Engineer: How does the starting design sit on its target, a bacterial MarR/EmrR family transcriptional regulator?

Target: MTGAAFDEVIHAPNRLQICSMLAAVDSMEFSVVREALGVSDSVLSKHVKVLQEAQYASVTKVRRRAWLALTPTGRKALAGHIGELRRIVKQAEADR

Starting antibody Fv: VH: EVQLQQSGAELVRPGALVKLSCKASGFTGALDYIHWVKQRPEQGLELIGWILMLFGFPIYDPKFQDKASITADTSSNTAYLQLSSLTSEDTAVYYCARSDGLALRYWGQGTTLTVSS VL: DIKMTQSPSSMSASLGESVTITCKASRDIGKYLSWYQQKPWKSPKTLIYYADKLADGVPSRFSGSGSGQDYSLTISSLESDDTATYYCLQTKQFPITFGSGTKLELK

Backbone model:
């Protein structure tokens, strides 16, 4: 069985959503992510900072607009985390 | 084998609402994103939006924000595209596709929607 | 939004020939580009991802190249089955955007 790792940095509700949105593209504008989450600039900035400190996300500024992306490390960590969540869900369903 | 099975063709009147489905089978990785793509005759391909199946987090192209609603049912591994306030501009083939972040790797067979007055 | 300019819009070619289709992005897309084949009445099929990587089950006579803003799909040793419309797609930035397509006919 390939090991999957539960990741507490990613698992926070807002950070899980952020990572999930970013994984489908190389980058996404900060304002698009903010609107999709329904949070303030400051709330999104705090979560992005946590992801940056974990080396999972990067921010690039172009013409006064901020663009968010997952790093290769972040993409791997997200995939592992989602794999572990799927395992847990399957276990819970089988126990019913 | 990854497969995406879409619901059948729809013929509807203007102003109506329609809900199209896309059942996914055969996981190919940890992330399972379903994209919805519109193709009008002679107009090429347009992204509508996507959803992460496990958590039901939809993202929309702004052009479709007020037209489309994307949802998912994780128990049946099915994504849905609901289109509202239909007009002749909505007549198209609608595809679902599975993405790995680099490409739309697997495509459904398409659902033809005809909006006719 | 990143604009994808695809050319030519249509072309004809003979069996056994080699053809090249191009896509130009309005910004550097860092090889986040994929190519699709759509035969009449069929859904698209993935040919190339990450600019130059061949998708599973795709013949090696298809190849992709490019970087930055300029990308190409080359189809060598054309077969009649290659009659289709070809699309590029950028996945560098949201929203992801398609090229307008190139219709290829074998004569």
């Amino acid at each position: 069985m390939t090991g999957a790792a539960f990741d507490e940095v990613i698992h926070a509700p807002n950070r899980l959503q952020i990572c999930s949105m970013l994984a489908a593209v190389d980058s996404m504008e900060f304002s698009v992510v903010r609107e999709a989450l329904g949070v303030s600039d400051s709330v999104l900035s705090k979560h992005v900072k946590v992801l940056q400190e974990a080396q999972y996300a990067s921010v690039t500024k172009v013409r006064r607009r901020a663009w968010l992306a997952l790093t290769p490390t972040g993409r791997k960590a997200l995939a592992g985390h989602i794999g572990e969540l799927r395992r847990i869900v399957k276990q819970a369903e089988a126990d019913r | 084998e990854v497969q995406l099975q879409q619901s059948g063709a729809e013929l509807v009147r203007p102003g109506a609402l329609v809900k199209l489905s896309c059942k996914a089978s055969g996981f190919t990785g940890a992330l399972d994103y379903i994209h919805w793509v519109k193709q009008r005759p002679e107009q090429g391909l347009e992204l509508i939006g996507w959803i992460l199946m496990l958590f039901g987090f939809p993202i929309y192209d702004p052009k479709f924000q007020d037209k489309a609603s994307i949802t998912a049912d994780t128990s049946s591994n099915t994504a849905y595209l609901q289109l509202s306030s239909l007009t002749s501009e909505d007549t198209a083939v609608y595809y679902c596709a599975r993405s790995d972040g680099l490409a739309l790797r697997y495509w459904g067979q398409g659902t033809t929607l005809t909006v006719s007055s | 939004d990143i604009k994808m300019t695809q050319s030519p819009s249509s072309m004809s070619a003979s069996l056994g020939e080699s053809v090249t289709i191009t896509c130009k992005a309005s910004r550097d897309i860092g090889k986040y580009l994929s190519w699709y084949q759509q035969k009449p009445w069929k859904s698209p099929k993935t040919l190339i991802y990450y600019a130059d990587k061949l998708a599973d089950g795709v013949p090696s006579r298809f190849s992709g190249s490019g970087s930055g803003q300029d990308y190409s799909l080359t189809i060598s040793s054309l077969e009649s089955d290659d009659t289709a419309t070809y699309y590029c797609l950028q996945t560098k930035q949201f929203p992801i955007t398609f090229g307008s397509g190139t219709k290829l006919e074998l004569k």

Analyst: I number each chain sequentially and mark antibody residues VH or VL; unmarked residues are the target's. CDR-H1 and CDR-H2 cover a largely hydrophobic helical surface including Leu16, Ser20, Met21, Ile82 and Leu85. CDR-L3 hydrogen-bonds to the loop at Asp26 and Ser27. These structures and all the binding effects, however plausible, are computed rather than measured.

Engineer: Does VH L52I bring about stronger binding than the starting design?

Analyst: No, predicted binding is about the same. In CDR-H2, VH Leu52 grazes Ser20, while isoleucine rests against it. VH Phe55 also gains Ser20 but loses Ile82 and Leu85, so the changes may cancel. The start remains the parent, the design we build on.

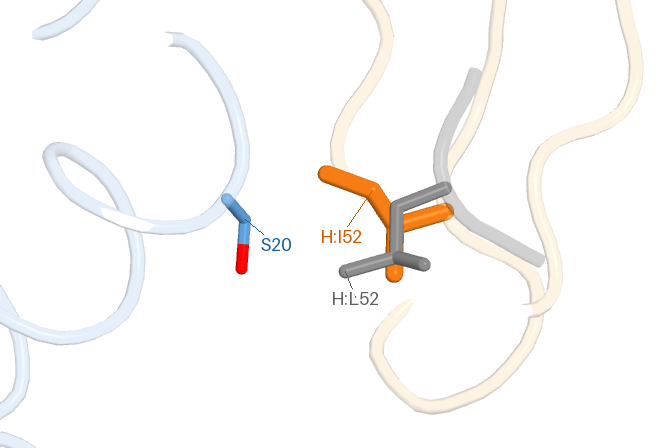
VH L52I beside Ser20, with the old side chain gray, the new one orange and target residues blue. The close-ups each come from a single predicted structure, whose polar contacts are dashed; the text goes by what most predictions agree on, which may be fewer bonds.

Engineer: Would VL R27L make a stronger or a weaker candidate?

Analyst: Neither; it is predicted to be equivalent, so the parent stands. VL Arg27 in CDR-L1 lies near the similarly charged Arg63, and leucine makes no lasting contact. Any repulsion between the arginines seems to cost little.

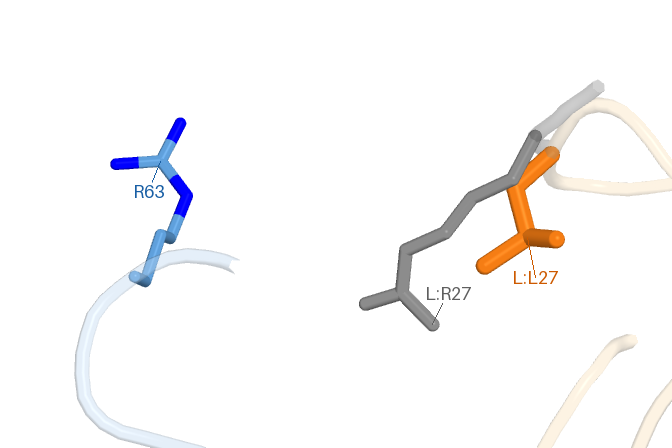
VL R27L and the target's Arg63.

Engineer: Is the VH L54F candidate a stronger binder than the parent?

Analyst: Yes, stronger in the predictions, and it becomes the parent. Leucine at this CDR-H2 position touches Ile82, whereas phenylalanine also reaches Leu85, Arg86 and Val89. VH Leu31 picks up Ala79 too. The broad ring probably covers more of the helix's nonpolar surface.

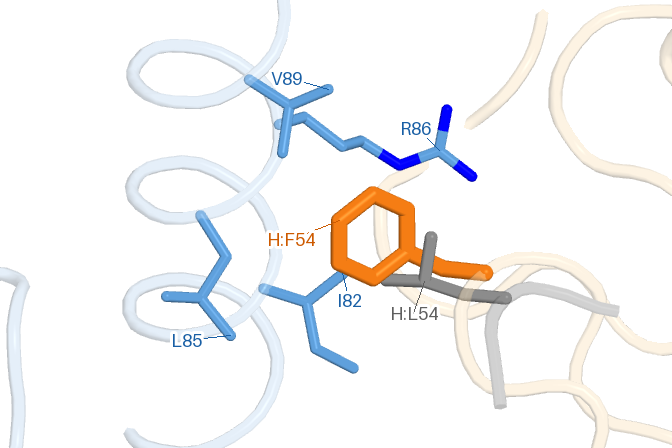
VH L54F with Ile82, Leu85, Arg86 and Val89.

Engineer: Does VH D32Y improve complementarity at the interface?

Analyst: No, predicted binding is far worse, and the mutation is dropped. Aspartate and tyrosine both only brush Arg86 from CDR-H1. The VH Gly29 backbone gains a hydrogen bond to Arg86, but VH Ala30 and VH Leu31 lose Ala79, and VL Phe94 loses Val25. The bulky ring may unsettle the loop.

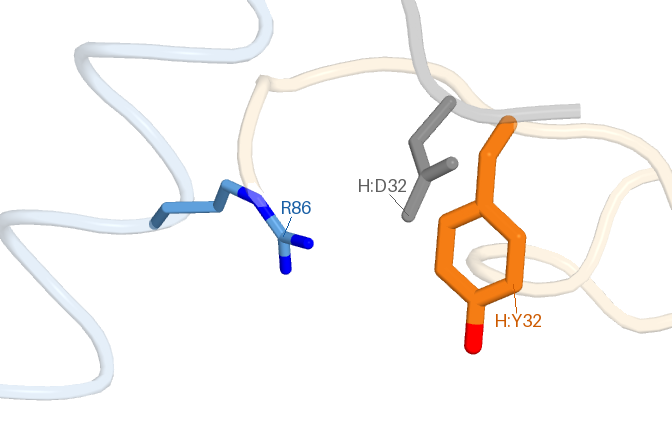
VH D32Y near Arg86.

Engineer: In what direction, if any, would VH F55L move binding?

Analyst: Upward, by prediction, so it carries forward. Leucine in this CDR-H2 position keeps the phenylalanine's contacts with Leu16 and Ile82 but gives up Leu85. That alone doesn't explain a gain. Perhaps a smaller side chain fits better beside VH Phe54, which already covers Leu85.

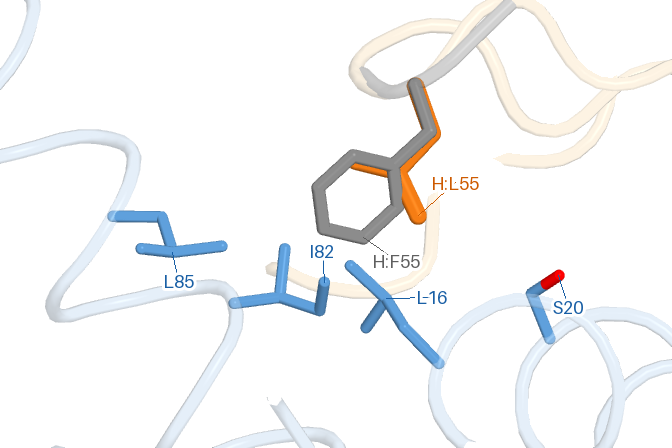
VH F55L with Leu16, Ser20, Ile82 and Leu85.

Engineer: Would you keep or drop the candidate with VH D32N and VH F54L?

Analyst: Drop it; predicted binding suffers badly. VH Asn32 loses the aspartate's faint contact with Arg86. VH Leu54 holds Leu85 and Arg86 but lets go of Ile82, and VH Leu31 loses Ala79. Undoing the helpful ring plausibly hurts, as might removing a negative charge near Arg86, but the effects can't be separated.

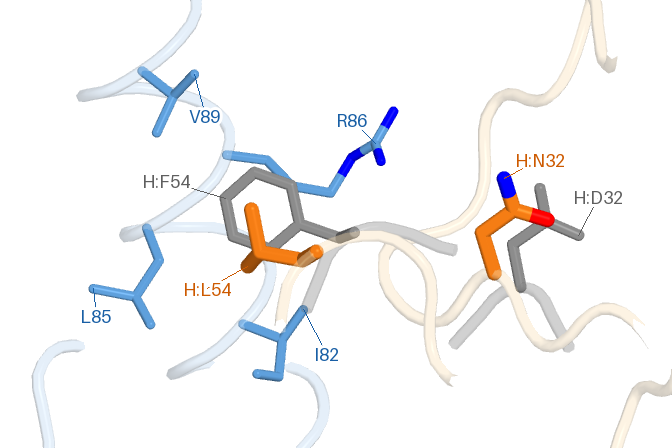
VH F54L and VH D32N with Ile82, Leu85, Arg86 and Val89.

Engineer: Does VH L52F bring about stronger binding than the parent's?

Analyst: Yes, stronger binding is predicted, making this the new parent. Where leucine hardly meets Ser20, phenylalanine lies against both Ser20 and Ile82, while VH Leu55 releases Ile82. The ring apparently bridges two helical segments, which the shorter isoleucine does not.

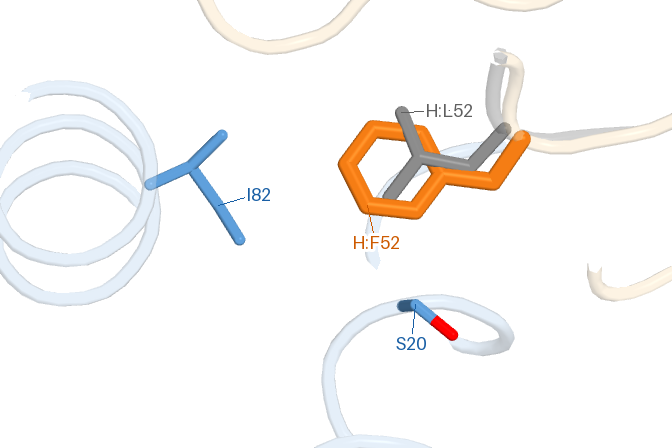
VH L52F with Ser20 and Ile82.

Engineer: On this parent, would VH D32Y be stronger or weaker?

Analyst: Weaker, the predictions suggest, though less severely than before, so it stays out. Tyrosine again just skims Arg86, as aspartate does, and nothing else shifts. The contacts don't explain the loss; the aspartate's charge or its influence on loop shape may matter.

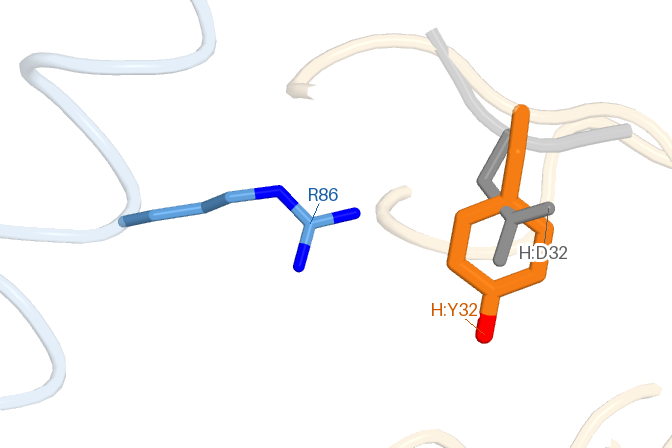
VH D32Y alongside Arg86.

Engineer: Is the VH F57T candidate a stronger binder than the parent?

Analyst: No, it is predicted to be equivalent, and VH Phe57 stays. That CDR-H2 ring leans on Gln17 and Met21. Threonine loses Met21 but keeps Gln17 and hydrogen-bonds to it, apparently an even trade of nonpolar for polar contact.

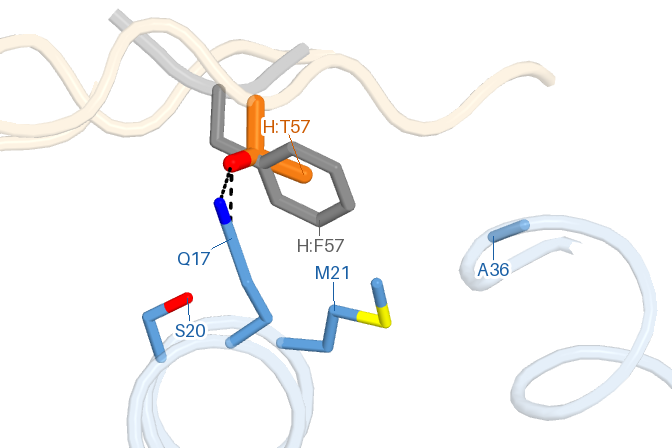
VH F57T with Gln17, Ser20, Met21 and Ala36.

Engineer: Does VH L102A improve the fit to the target?

Analyst: No, computed binding is essentially unchanged, as is the parent. Neither leucine nor alanine at this CDR-H3 position touches the target consistently, so trimming it probably costs the interface nothing.

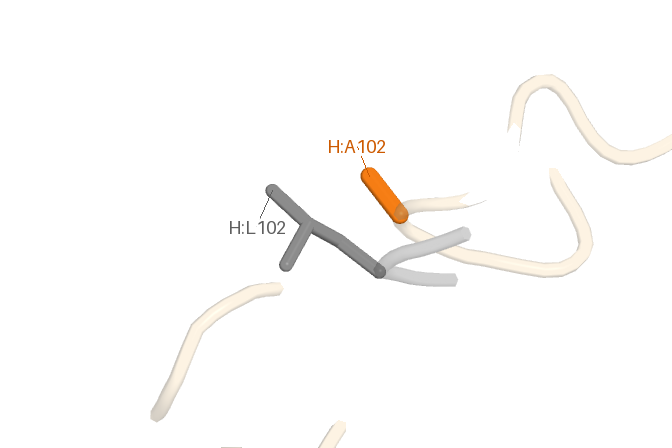
VH L102A, with no target residue close enough to draw.

Engineer: Which way, if any, would VH G29R with VH F54Y move binding?

Analyst: Downward, in the predictions, so neither is kept. In CDR-H1, VH Gly29 grazes Arg86, while its replacement bonds to it through the backbone. VH Tyr54 retains Ile82, Leu85 and Arg86 and adds a hydrogen bond to the Leu85 backbone. Placing a positive charge near Arg86 or burying a hydroxyl could outweigh those bonds, but neither mutation is tested alone.

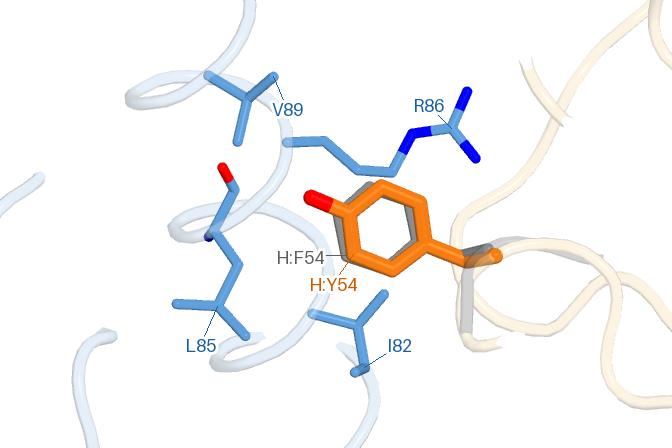
VH F54Y with Ile82, Leu85, Arg86 and Val89.

Engineer: Would you keep or drop VL T91R with VL I96P?

Analyst: Keep them; predicted binding improves, giving a new parent. Both lie in CDR-L3. VL Arg91 preserves the threonine's backbone bond with Asp26 and adds a hydrogen bond to the Ala24 backbone. VL Pro96, like isoleucine, scarcely touches Val25. Meanwhile VH Leu31 loses Ile82 and VH Trp50 loses Met28. The new bond may help, or proline may stiffen the loop; the credit belongs to the pair.

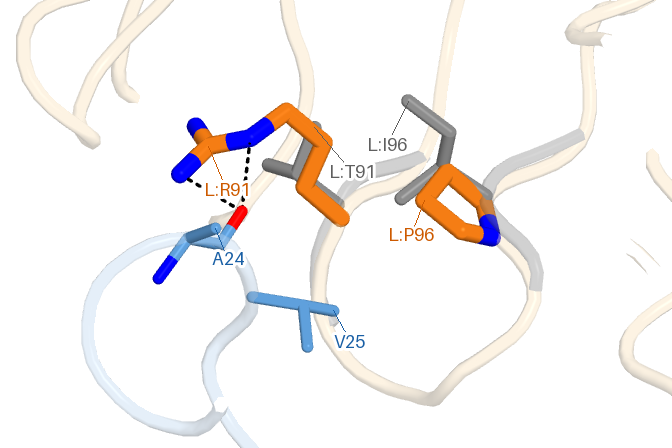
VL T91R and VL I96P with Ala24 and Val25.

Engineer: Do VH Y33H and VL Y32G together bring about stronger binding?

Analyst: No, predicted binding weakens, so both tyrosines stay. In CDR-H1, VH His33 keeps the hydrogen bond to the Ser20 backbone and the Ala24 contact, but trades packing on Ser20 for Ala23. In CDR-L1, glycine gives up VL Tyr32's hydrogen bond and packing with Asp26, and VL Lys92 loses its salt bridge there. VH Trp50 gains Met28 and VL Pro96 gains Val25. A looser hold on Asp26 is a plausible cause, though either mutation could contribute.

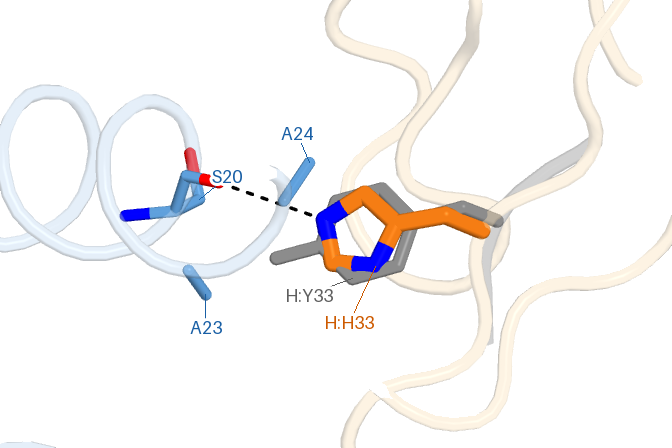
VH Y33H with Ser20, Ala23 and Ala24.

Engineer: Would VH Y33I alone make a stronger or a weaker candidate?

Analyst: Weaker, by prediction, and the parent stands. Isoleucine touches Ala23 and Ala24 but loses Ser20, including the backbone hydrogen bond that its side chain cannot make. VH Leu55 gains Ile82 and VL Pro96 gains Val25, while VH Trp50 loses Val25 and VH Phe57 loses Ala36. Tyrosine's combination of ring and hydroxyl seems to suit this spot.

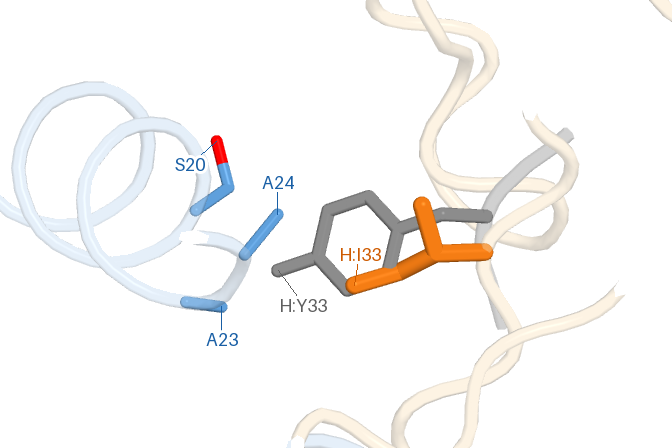
VH Y33I against Ser20, Ala23 and Ala24.

Engineer: Is the candidate with VL R27M and VL K92H a stronger binder?

Analyst: No, it is modelled as equivalent, so neither is adopted. VL Met27 removes the charge near Arg63 without making steady contact. VL His92 replaces lysine's packing and salt bridge with a hydrogen bond to Asp26 and keeps the backbone bonds to Ser27. VH Trp50 regains Met28. The salt bridge appears replaceable, at least in this pairing.

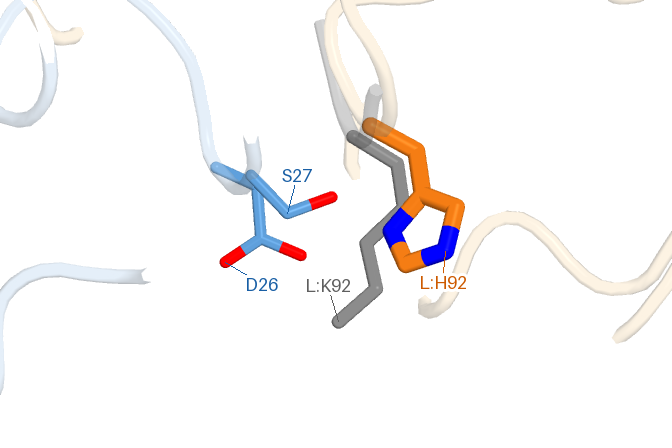
VL K92H with Asp26 and Ser27.

Engineer: Which design is best overall?

Analyst: The one carrying VH L52F, L54F and F55L with VL T91R and I96P. It is predicted to bind far better than the start, with a confidently modelled interface.

Final design: VH: EVQLQQSGAELVRPGALVKLSCKASGFTGALDYIHWVKQRPEQGLELIGWIFMFLGFPIYDPKFQDKASITADTSSNTAYLQLSSLTSEDTAVYYCARSDGLALRYWGQGTTLTVSS VL: DIKMTQSPSSMSASLGESVTITCKASRDIGKYLSWYQQKPWKSPKTLIYYADKLADGVPSRFSGSGSGQDYSLTISSLESDDTATYYCLQRKQFPPTFGSGTKLELK

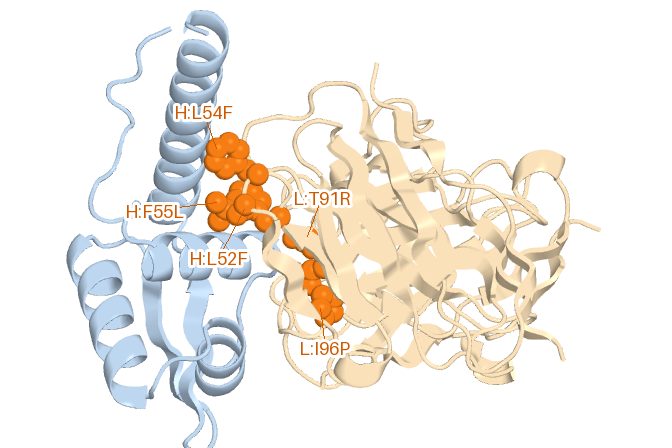
The whole final complex, with the target pale blue, the binder pale orange and side chains that differ from the start as orange spheres.

Engineer: What does this target want from a binder?

Analyst: On the helices, the predictions favor well-sized hydrophobic side chains: VH Phe52 across Ser20 and Ile82, VH Phe54 over Ile82, Leu85 and Arg86, and the smaller VH Leu55 against Leu16. They also favor VH Tyr33, which both packs on Ser20 and bonds to its backbone.

Around the Asp26 loop, they favor polar partners: VL Tyr32, VL Arg91 introduced with VL Pro96, and a hydrogen-bond donor at VL position 92, supported by CDR-L3 backbone bonds to Asp26 and Ser27. VL position 27 and VH positions 57 and 102 tolerate the replacements tried.

The predictions argue against tyrosine in place of VH Asp32, isoleucine in place of VH Tyr33, and the pairs VH D32N with F54L, VH G29R with F54Y, and VH Y33H with VL Y32G. An extra hydrogen bond alone does not guarantee better predicted binding.